Designing an antibody Fv against a DUF3601 domain-containing protein

How can an antibody match a surface where acidic and basic side chains lie among aromatic and aliphatic ones? Covering nonpolar atoms is generally favourable, but burying a charge is costly unless a partner replaces the lost water. That is the problem posed by this site, a patch of strands and loops on a DUF3601 domain-containing protein from Pseudomonadota.

Target sequence: MIGNGSPKGAYSERGVGHGYSLMEPGKRYRVIKAFKDFDGQEHPVGEEWTYVGTAFLSYDDGRSIFVSLDGEKEWHIRMQDRAEEQGPILDNLRDYIAAL

Starting design: VH: QVQLTESGPGLVAPSQSLSITCTVSGFSRPDPNVHWVRQPPGKGLEWLVVIKSSGSAYYNSALKSRLSISKDNSKSQVFLKMNSLQTDDTAMYYCARGPPFDYWGQGTTLTVSS VL: DIELTQSPATLSVTPGDSVSLSCRASQSIVLFLHWYQQKSHESPRLLIKYAYTRESGIPSRFSGSGSGTDFTLSINSVETEDFGMYFCQQPSEDGLTFGGGTKLEIK

Modelled complex:
Amino acid sequence: MIGNGSPKGAYSERGVGHGYSLMEPGKRYRVIKAFKDFDGQEHPVGEEWTYVGTAFLSYDDGRSIFVSLDGEKEWHIRMQDRAEEQGPILDNLRDYIAAL
Amino acid sequence: QVQLTESGPGLVAPSQSLSITCTVSGFSRPDPNVHWVRQPPGKGLEWLVVIKSSGSAYYNSALKSRLSISKDNSKSQVFLKMNSLQTDDTAMYYCARGPPFDYWGQGTTLTVSS
Amino acid sequence: DIELTQSPATLSVTPGDSVSLSCRASQSIVLFLHWYQQKSHESPRLLIKYAYTRESGIPSRFSGSGSGTDFTLSINSVETEDFGMYFCQQPSEDGLTFGGGTKLEIK
Repeated sequence: MIGNGSPKGAYSERGVGHGYSLMEPGKRYRVIKAFKDFDGQEHPVGEEWTYVGTAFLSYDDGRSIFVSLDGEKEWHIRMQDRAEEQGPILDNLRDYIAAL
Repeated sequence: QVQLTESGPGLVAPSQSLSITCTVSGFSRPDPNVHWVRQPPGKGLEWLVVIKSSGSAYYNSALKSRLSISKDNSKSQVFLKMNSLQTDDTAMYYCARGPPFDYWGQGTTLTVSS
Repeated sequence: DIELTQSPATLSVTPGDSVSLSCRASQSIVLFLHWYQQKSHESPRLLIKYAYTRESGIPSRFSGSGSGTDFTLSINSVETEDFGMYFCQQPSEDGLTFGGGTKLEIK
């Protein structure tokens, strides 16, 4: 995960704290198969974070996944739910991440 | 190479209809989400409509009664129709992929004048 | 409808100056804000997506910041090719809107 992260509450206080696929707010997860997000950022096997929440922007097919690496700052993993983008990853998320 | 190209009539009389086409090329898939955005001379940008890969369309609510959008996937073309044109519909009309709008056509000018 | 208010309307600067352009949303849009540059007689060009992320090919002197309702585009050491219009845009489900624009012009 590259980037500085946003202050605590940047996303969690904005009504995004609901489940998505296998993920539930406050639970921890590990990447078990590497993937690249919409910003081109690699998410390598062994990457761990706490799931914060999600948002979907239907006009651009944007699936945002919000996480925290350290319990203090919050990060935005940007995915687009399109076949030529991250749709196959989102459709098969259990192949890429696992609950801890 | 991704490219979007608009084509349209240029000049139209008031009360007539606009019909403009966006031709899309260079995508791995022929069906990106395509938006129409207009810009009156010397002014800002106004979003009009999107047609999604699925064929679903979402319209600017202020203009919805005058707009329709459709597409022909076999030709990679998206069609915008706007009825009851008035002089304040004069603008540059762009098609774009997104958002974020990472690809824009060069635009086509519509002048509505009697 | 989510209204985006850009300020100032015009910024007159000398090349080499550093500037900040403001975009304020009428309600929270989290980080769902994009910035575009438009030079005279050209189509808009995506600069920054999702408030912070530079589009491929955009010089590092451009950066974005903010969240919620208050967003900033910063340009460190303005170059002559940077003069033109800058627009913010939000892509929410309530319909897409653009800010009114900020003109960056040579002093």

Every structure and binding outcome here is computed, and none is measured. Binder residues are marked HC (heavy chain) or LC (light chain), numbered sequentially along each chain. Each mutant is made from and compared with the baseline, the best design so far, which changes only when a mutant improves on it.

1. Do HC Gly98 to Leu and LC Leu96 to Val leave binding unchanged? Result: No, predicted binding goes down. In the baseline, HC Gly98 skims target Tyr59 and Asp60, and LC Leu96 rests against that tyrosine. The mutant cannot be placed reliably, so neither edit can be singled out.

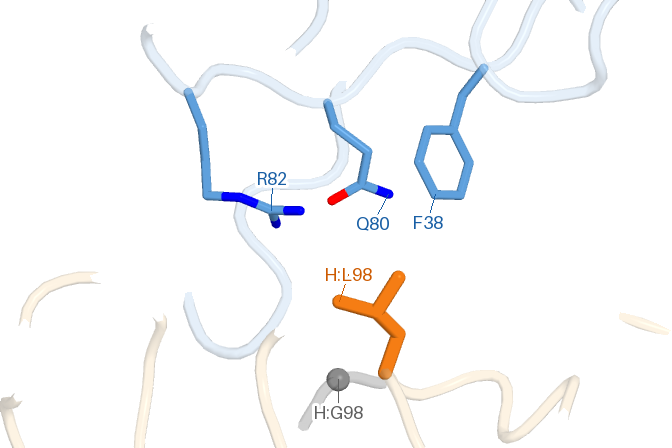
HC Gly98 to Leu near target Phe38, Gln80 and Arg82, with the old residue gray, the new orange and the target's residues blue. Only one of the repeated predictions is pictured each time, with dashes for its possible hydrogen bonds; the discussion ignores those that don't recur across predictions.

2. What's the binding outcome of HC Asn33 to Leu? Result: A predicted reduction. This CDR-H1 asparagine lightly contacts target Tyr59, Asp60, Asp61 and Arg82. The mutant's pose is uncertain, but a hydrocarbon side chain plausibly suits those charged neighbours less well than an amide.

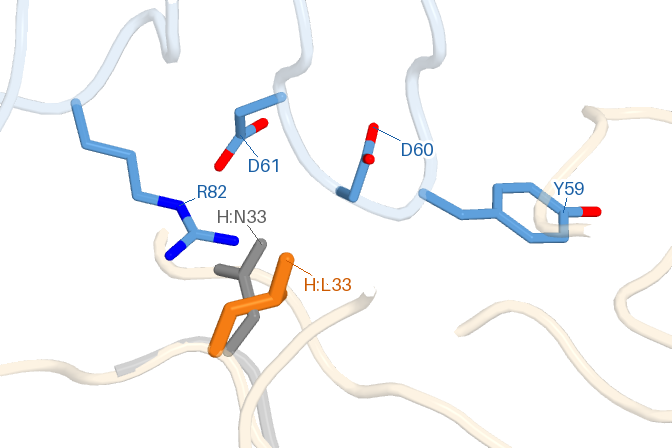
HC Asn33 to Leu, overlaid on the earlier pose, with target Tyr59, Asp60, Asp61 and Arg82.

3. Should we expect HC Tyr58 to Phe with LC Val30 to Ile to keep, gain or lose binding? Result: Likely to gain binding, and both edits enter the baseline. HC Phe58 still lies against target Tyr59, so the hydroxyl appears dispensable. LC Ile30 retains valine's contact with target Arg14, perhaps covering it better with its extra carbon. Either edit could be responsible.

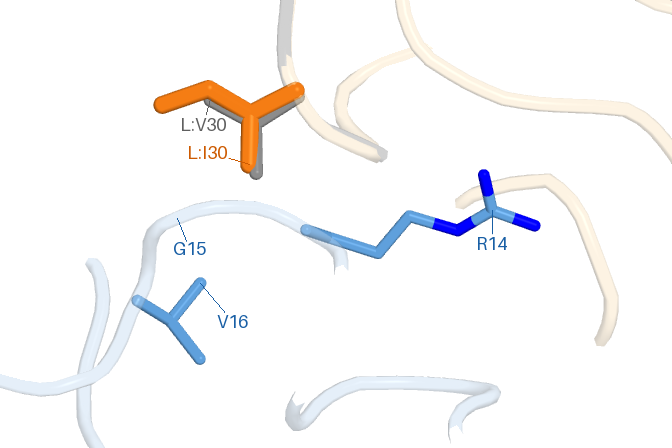
LC Val30 to Ile with target Arg14, Gly15 and Val16, the old binder overlaid on the new pose.

4. What's the verdict on LC Ile30 to Leu with LC Glu93 to Ile? Result: Unfavourable, with weaker predicted binding. LC Leu30 only grazes target Arg14, and LC residue 93 loses its backbone hydrogen bond to target Tyr59. A new hydrogen bond from HC Asn33 to target Asp60 apparently fails to compensate.

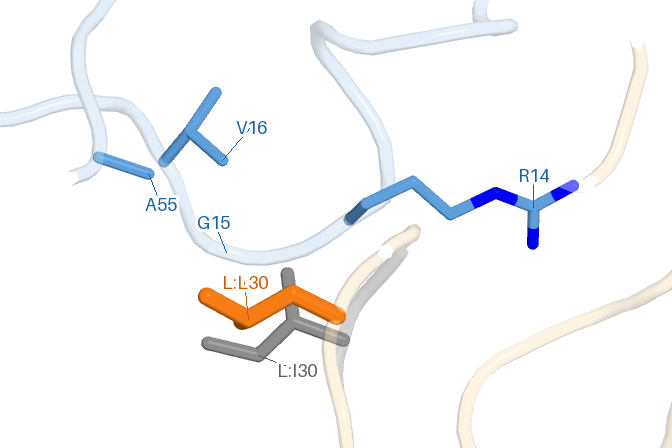
LC Ile30 to Leu with target Arg14, Gly15, Val16 and Ala55.

5. Do HC Arg97 to Leu and HC Gly98 to Phe leave binding unchanged? Result: No, modelled binding falls. HC residue 97 makes no lasting contact in either form, while HC residue 98 trades a faint contact with target Asp60 for one with target Arg82. LC Tyr52 and the LC Gly66 backbone lose hydrogen bonds to target Arg14, suggesting that CDR-H3 changes are felt across the interface.

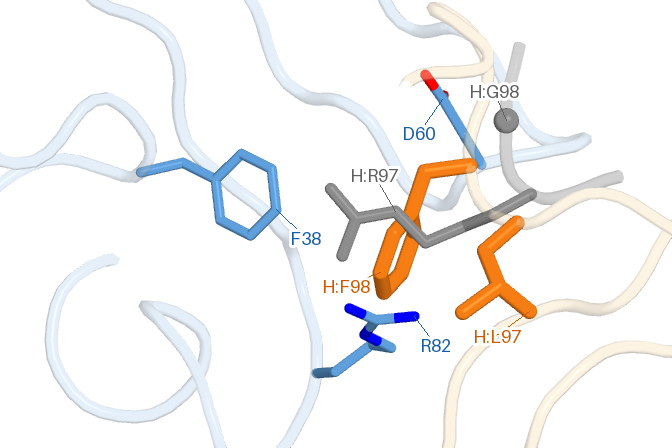
HC Arg97 to Leu and HC Gly98 to Phe with target Phe38, Asp60 and Arg82.

6. What's the outcome of HC Pro32 to Asp, LC Leu31 to Pro and LC Pro91 to Ala? Result: A predicted improvement, and all three are carried forward. HC Asp32 turns a marginal contact with target Arg82 into a salt bridge. LC Pro31 stays against target Tyr11 and Phe66 but leaves target Arg14. LC Ala91 gains a backbone hydrogen bond to target Tyr59, perhaps because removing proline frees the main chain. Together these seem to outweigh losing the HC Pro30 contact with target Glu84 and the hydrogen bonds from HC Asn33 and LC Glu93 to target Tyr59.

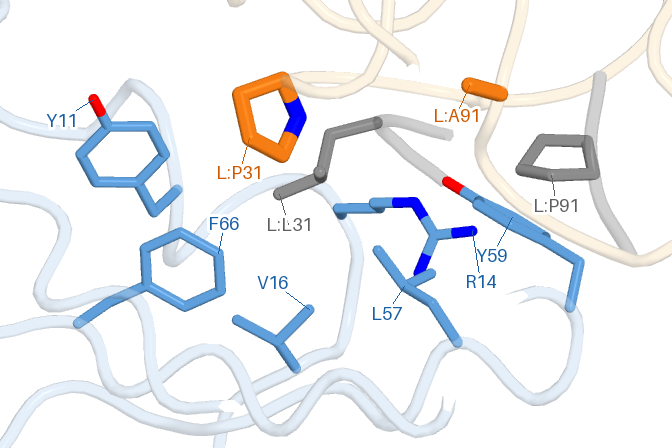
LC Leu31 to Pro and LC Pro91 to Ala with target Tyr11, Arg14, Tyr59 and Phe66.

7. Will HC Phe58 to Leu, LC Pro31 to Val and LC Tyr50 to Thr keep, gain or lose binding? Result: Likely to lose binding. HC Leu58 gives up target Ser58, and LC Val31 gives up target Phe66. LC Tyr50 lies against target His76 and Arg78 and hydrogen-bonds to the latter, whereas the shorter threonine scarcely reaches the histidine. Any of these losses could matter.

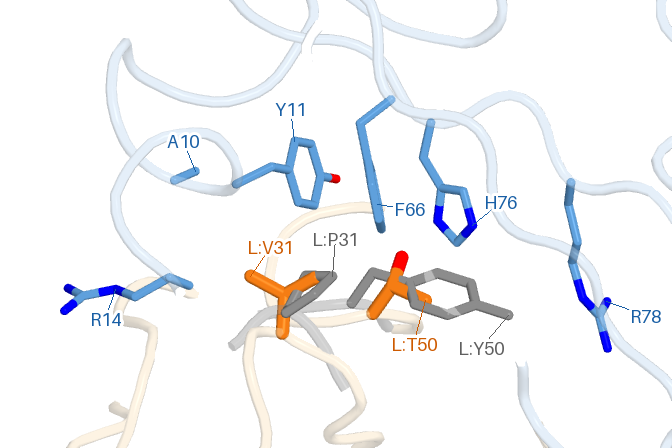
LC Pro31 to Val and LC Tyr50 to Thr with target Tyr11, Phe66, His76 and Arg78.

8. What's the verdict on HC Asp32 to Ser, LC Ile30 to Asp and LC Ser92 to Asp? Result: Unfavourable, with much weaker predicted binding. HC Ser32 loses the salt bridge to target Arg82. LC Asp30 keeps contact with target Arg14 and adds a backbone hydrogen bond, while LC Asp92 only brushes the target. Neither new carboxylate forms a salt bridge, and HC Asp31 approaches target Glu84, so poorly matched charge may contribute.

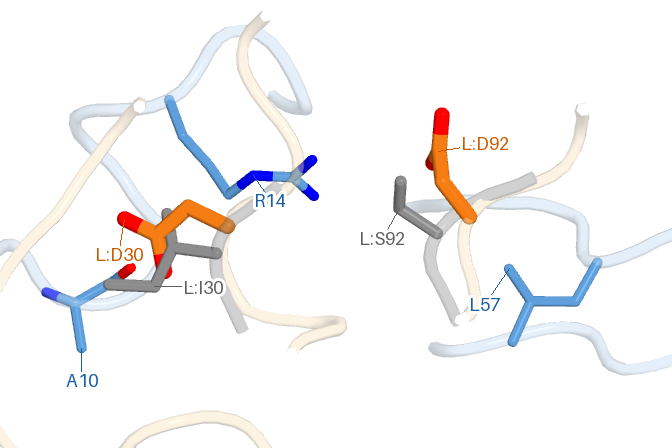
LC Ile30 to Asp and LC Ser92 to Asp with target Ala10, Arg14 and Leu57.

9. Do LC Phe32 to Thr and LC Asp94 to Val leave binding unchanged? Result: Yes, predicted binding is about the same, and the baseline stands. LC Thr32 loses the ring's contacts with target Ala55, Leu57 and Ser64, and LC Val94 loses faint ones with target Ser58 and Tyr59. The HC Asp32 salt bridge also goes. New contacts, including HC Asn33 with target Arg82 and HC Val50 with target Tyr59, may compensate.

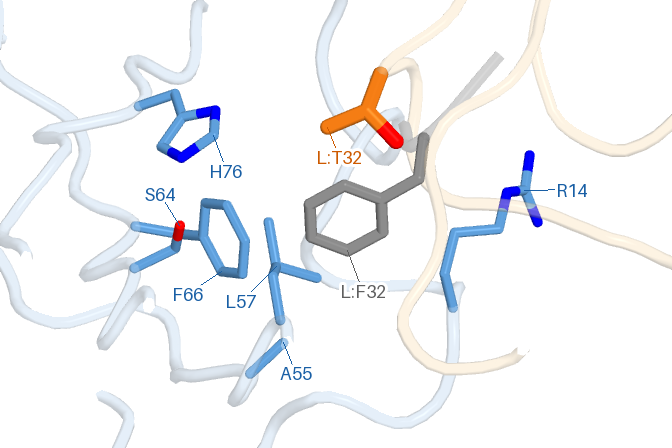
LC Phe32 to Thr with target Ala55, Leu57, Ser64 and His76.

10. What's the binding outcome of HC Arg29 to Leu? Result: A large predicted reduction. The arginine lies against target Phe38 and forms a salt bridge with target Glu85, while leucine, shorter and uncharged, holds neither. HC Asp32 also loses its bridge, and HC Asp31 nears the like charge of target Glu85. The arginine probably anchors CDR-H1.

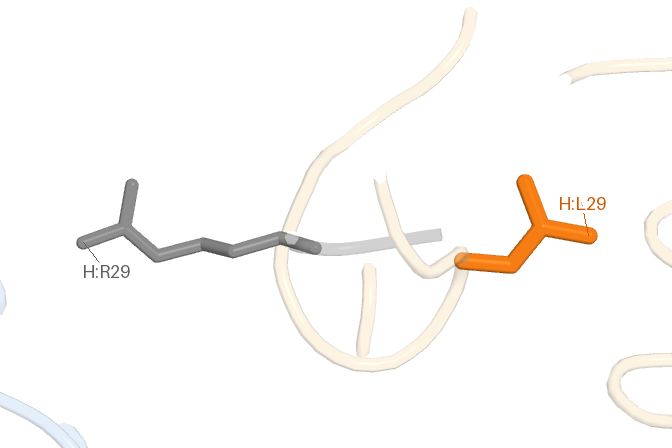
HC Arg29 to Leu, the old binder overlaid on the new pose, with no target residue near enough to draw.

11. Should we expect LC Phe32 to Trp to keep, gain or lose binding? Result: Likely to lose a great deal. The larger ring keeps target Ala55, Leu57 and Ser64 and adds target Phe66 and His76. However, LC Pro31 loses target Phe66, and the backbone hydrogen bond to target Tyr59 passes from LC Ala91 to LC Ser92. The extra bulk seems to displace its neighbours.

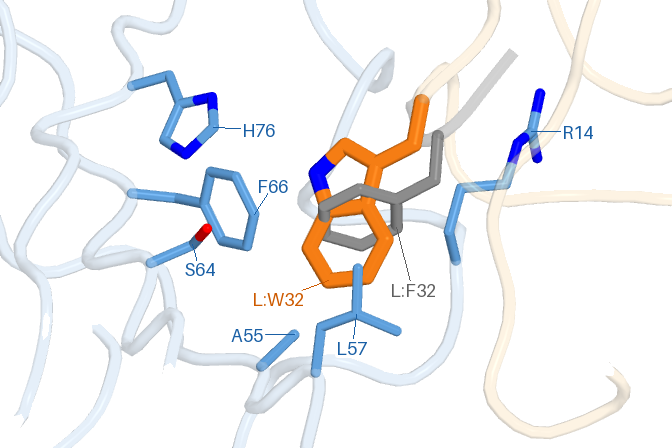
LC Phe32 to Trp with target Ala55, Leu57, Ser64, Phe66 and His76.

12. What's the verdict on LC Asp94 to Ser? Result: Favourable, as predicted binding improves, and serine joins the baseline. Aspartate skims target Ser58 and Tyr59, and serine only the tyrosine, so contacts do not explain the gain. A neutral side chain may be cheaper to shield from water.

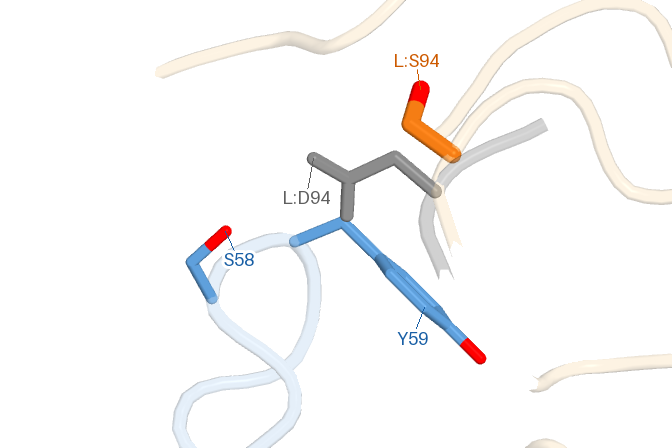
LC Asp94 to Ser with target Ser58 and Tyr59.

13. Do LC Ile30 to Leu and LC Tyr50 to Arg leave binding unchanged? Result: No, computed binding drops sharply. LC Leu30 now rests on target Ala10, with a backbone hydrogen bond to target Arg14. LC Arg50 replaces a hydrogen bond to target Arg78 with a neighbouring positive charge. The pose shifts, possibly through repulsion, and heavy-chain contacts with target Arg82, Glu84 and Glu85 are lost.

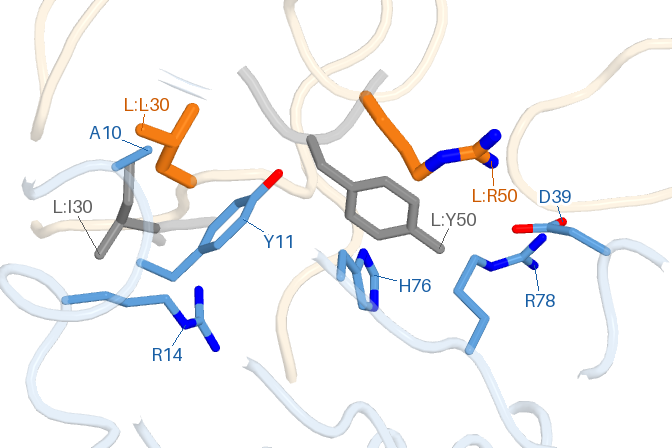
LC Ile30 to Leu and LC Tyr50 to Arg with target Ala10, Arg14, His76 and Arg78.

14. What's the outcome of HC Asn33 to Leu with HC Gly98 to Ala? Result: A large reduction in predicted binding. In this baseline, HC Asn33 hydrogen-bonds to the backbone and side chain of target Asp60. Leucine sits against target Asp60 and Arg82 instead, probably covering charges it cannot satisfy. HC Ala98 loses glycine's slight contact with target Asp60, and HC Arg29 no longer lies against target Glu85.

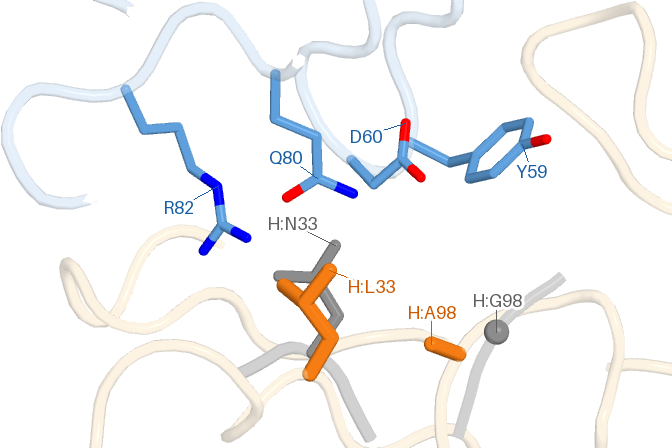
HC Asn33 to Leu and HC Gly98 to Ala with target Tyr59, Asp60, Gln80 and Arg82.

15. Will HC Asp102 to Glu with LC Ala91 to Thr keep, gain or lose binding? Result: Likely to gain binding, so both edits are kept. HC residue 102 has no persistent target contact either way, and LC Thr91 preserves the backbone hydrogen bond to target Tyr59. The contacts leave this gain unexplained.

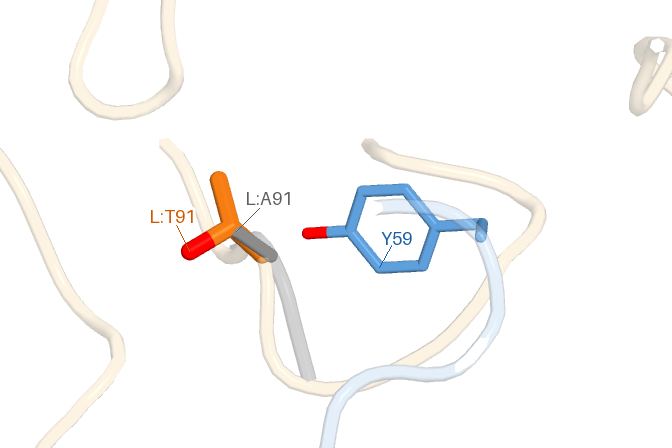
LC Ala91 to Thr with target Tyr59.

16. What's the verdict on HC Asn33 to Leu, LC Lys49 to Glu and LC Thr91 to Ala? Result: Unfavourable, with weaker modelled binding. HC Leu33 exchanges hydrogen bonds to target Asp60 and Arg82 for packing against target Phe38 and Asp60, while HC Arg29 loses contacts with target Phe38 and Glu85. LC framework residue 49 stays off the target and LC Ala91 keeps its backbone bond, so suspicion falls on the leucine, though it is not isolated here.

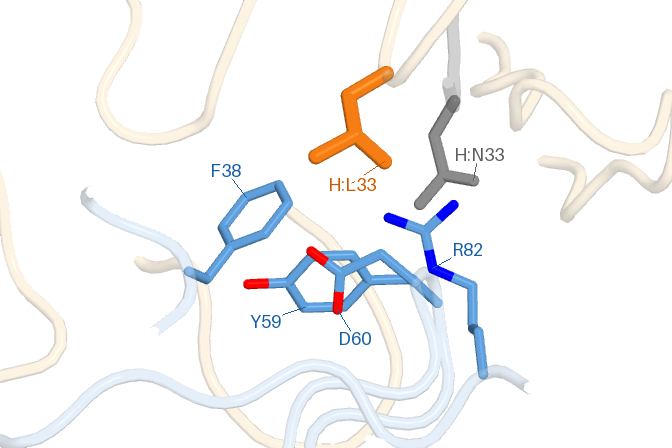
HC Asn33 to Leu with target Phe38, Tyr59, Asp60 and Arg82.

17. Does HC Pro100 to Val leave binding unchanged? Result: No, predicted binding goes down. Both residues merely graze target Arg78, but neighbouring HC Pro99 leaves target Tyr59 for target Phe38 and Arg78, and LC Lys49 comes near that arginine's like charge. Proline's rigidity may hold CDR-H3 in a useful shape.

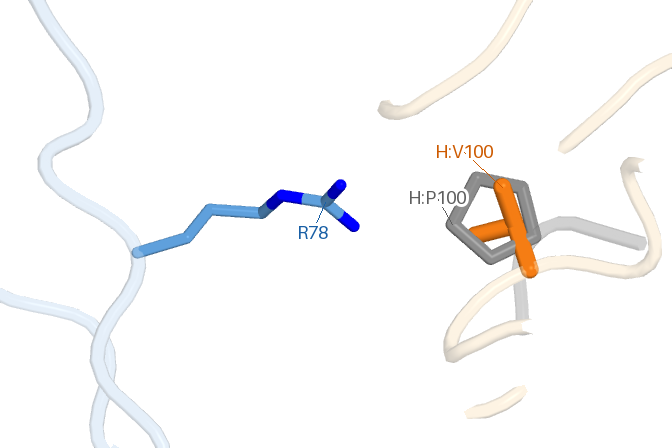
HC Pro100 to Val with target Arg78.

18. What's the outcome of HC Arg29 to Tyr, LC Tyr50 to Lys and LC Ser94 to Arg? Result: A large predicted reduction. In the baseline, HC Arg29 engages target Phe38 and Glu85, LC Tyr50 engages target His76 and Arg78, and LC Ser94 now rests on target Tyr59. No dependable pose emerges for the mutant, but removing a salt bridge and putting lysine near target Arg78 are plausible costs.

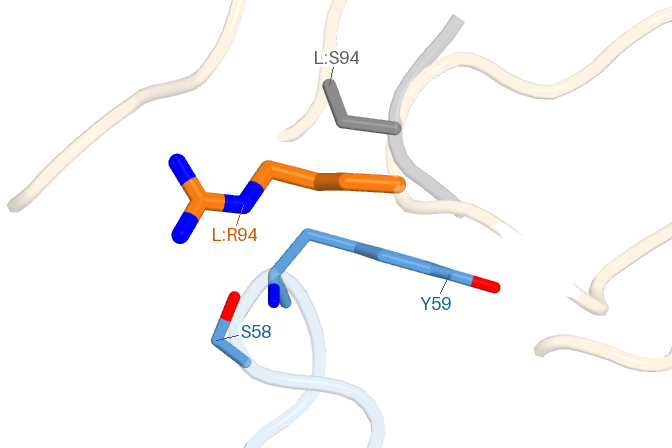
LC Ser94 to Arg, overlaid on the earlier pose, with target Ser58 and Tyr59.

The best design overall is mutant 15, predicted to bind far better than the start. It carries HC Pro32 to Asp, HC Tyr58 to Phe, HC Asp102 to Glu, LC Val30 to Ile, LC Leu31 to Pro, LC Pro91 to Thr and LC Asp94 to Ser.

Final design: VH: QVQLTESGPGLVAPSQSLSITCTVSGFSRPDDNVHWVRQPPGKGLEWLVVIKSSGSAFYNSALKSRLSISKDNSKSQVFLKMNSLQTDDTAMYYCARGPPFEYWGQGTTLTVSS VL: DIELTQSPATLSVTPGDSVSLSCRASQSIIPFLHWYQQKSHESPRLLIKYAYTRESGIPSRFSGSGSGTDFTLSINSVETEDFGMYFCQQTSESGLTFGGGTKLEIK

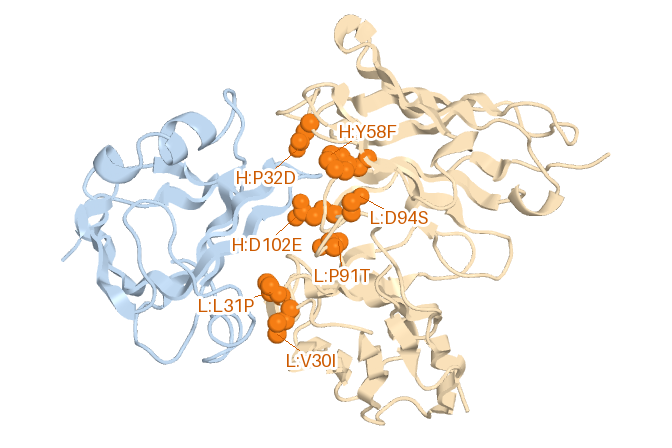
The final complex, with the target pale blue, the binder pale orange and side chains that differ from the start as orange spheres.

So what does this target want? At its charged loops, the predictions favour complementary partners: HC Arg29 for target Glu85, HC Asp32 for target Arg82, and the HC Asn33 amide for target Asp60 and Arg82. HC Lys52, never edited, pairs with target Asp61. Around target Tyr59 they favour a largely nonpolar enclosure, including HC Val50, HC Phe58, HC Pro99 and LC Leu96, with a backbone hydrogen bond from LC Thr91 and a small, neutral LC Ser94. Elsewhere they favour LC Ile30 against target Arg14, LC Pro31 against target Tyr11 and Phe66, and a hydrogen-bonding aromatic, LC Tyr50, against target His76 and Arg78.

The predictions disfavour leucine at HC 29 or HC 33, valine at HC 100, and tryptophan at LC 32, where a smaller residue seems tolerable. Positive charge at LC 50 and anything larger than glycine at HC 98 also look unfavourable, although both are seen only alongside other edits.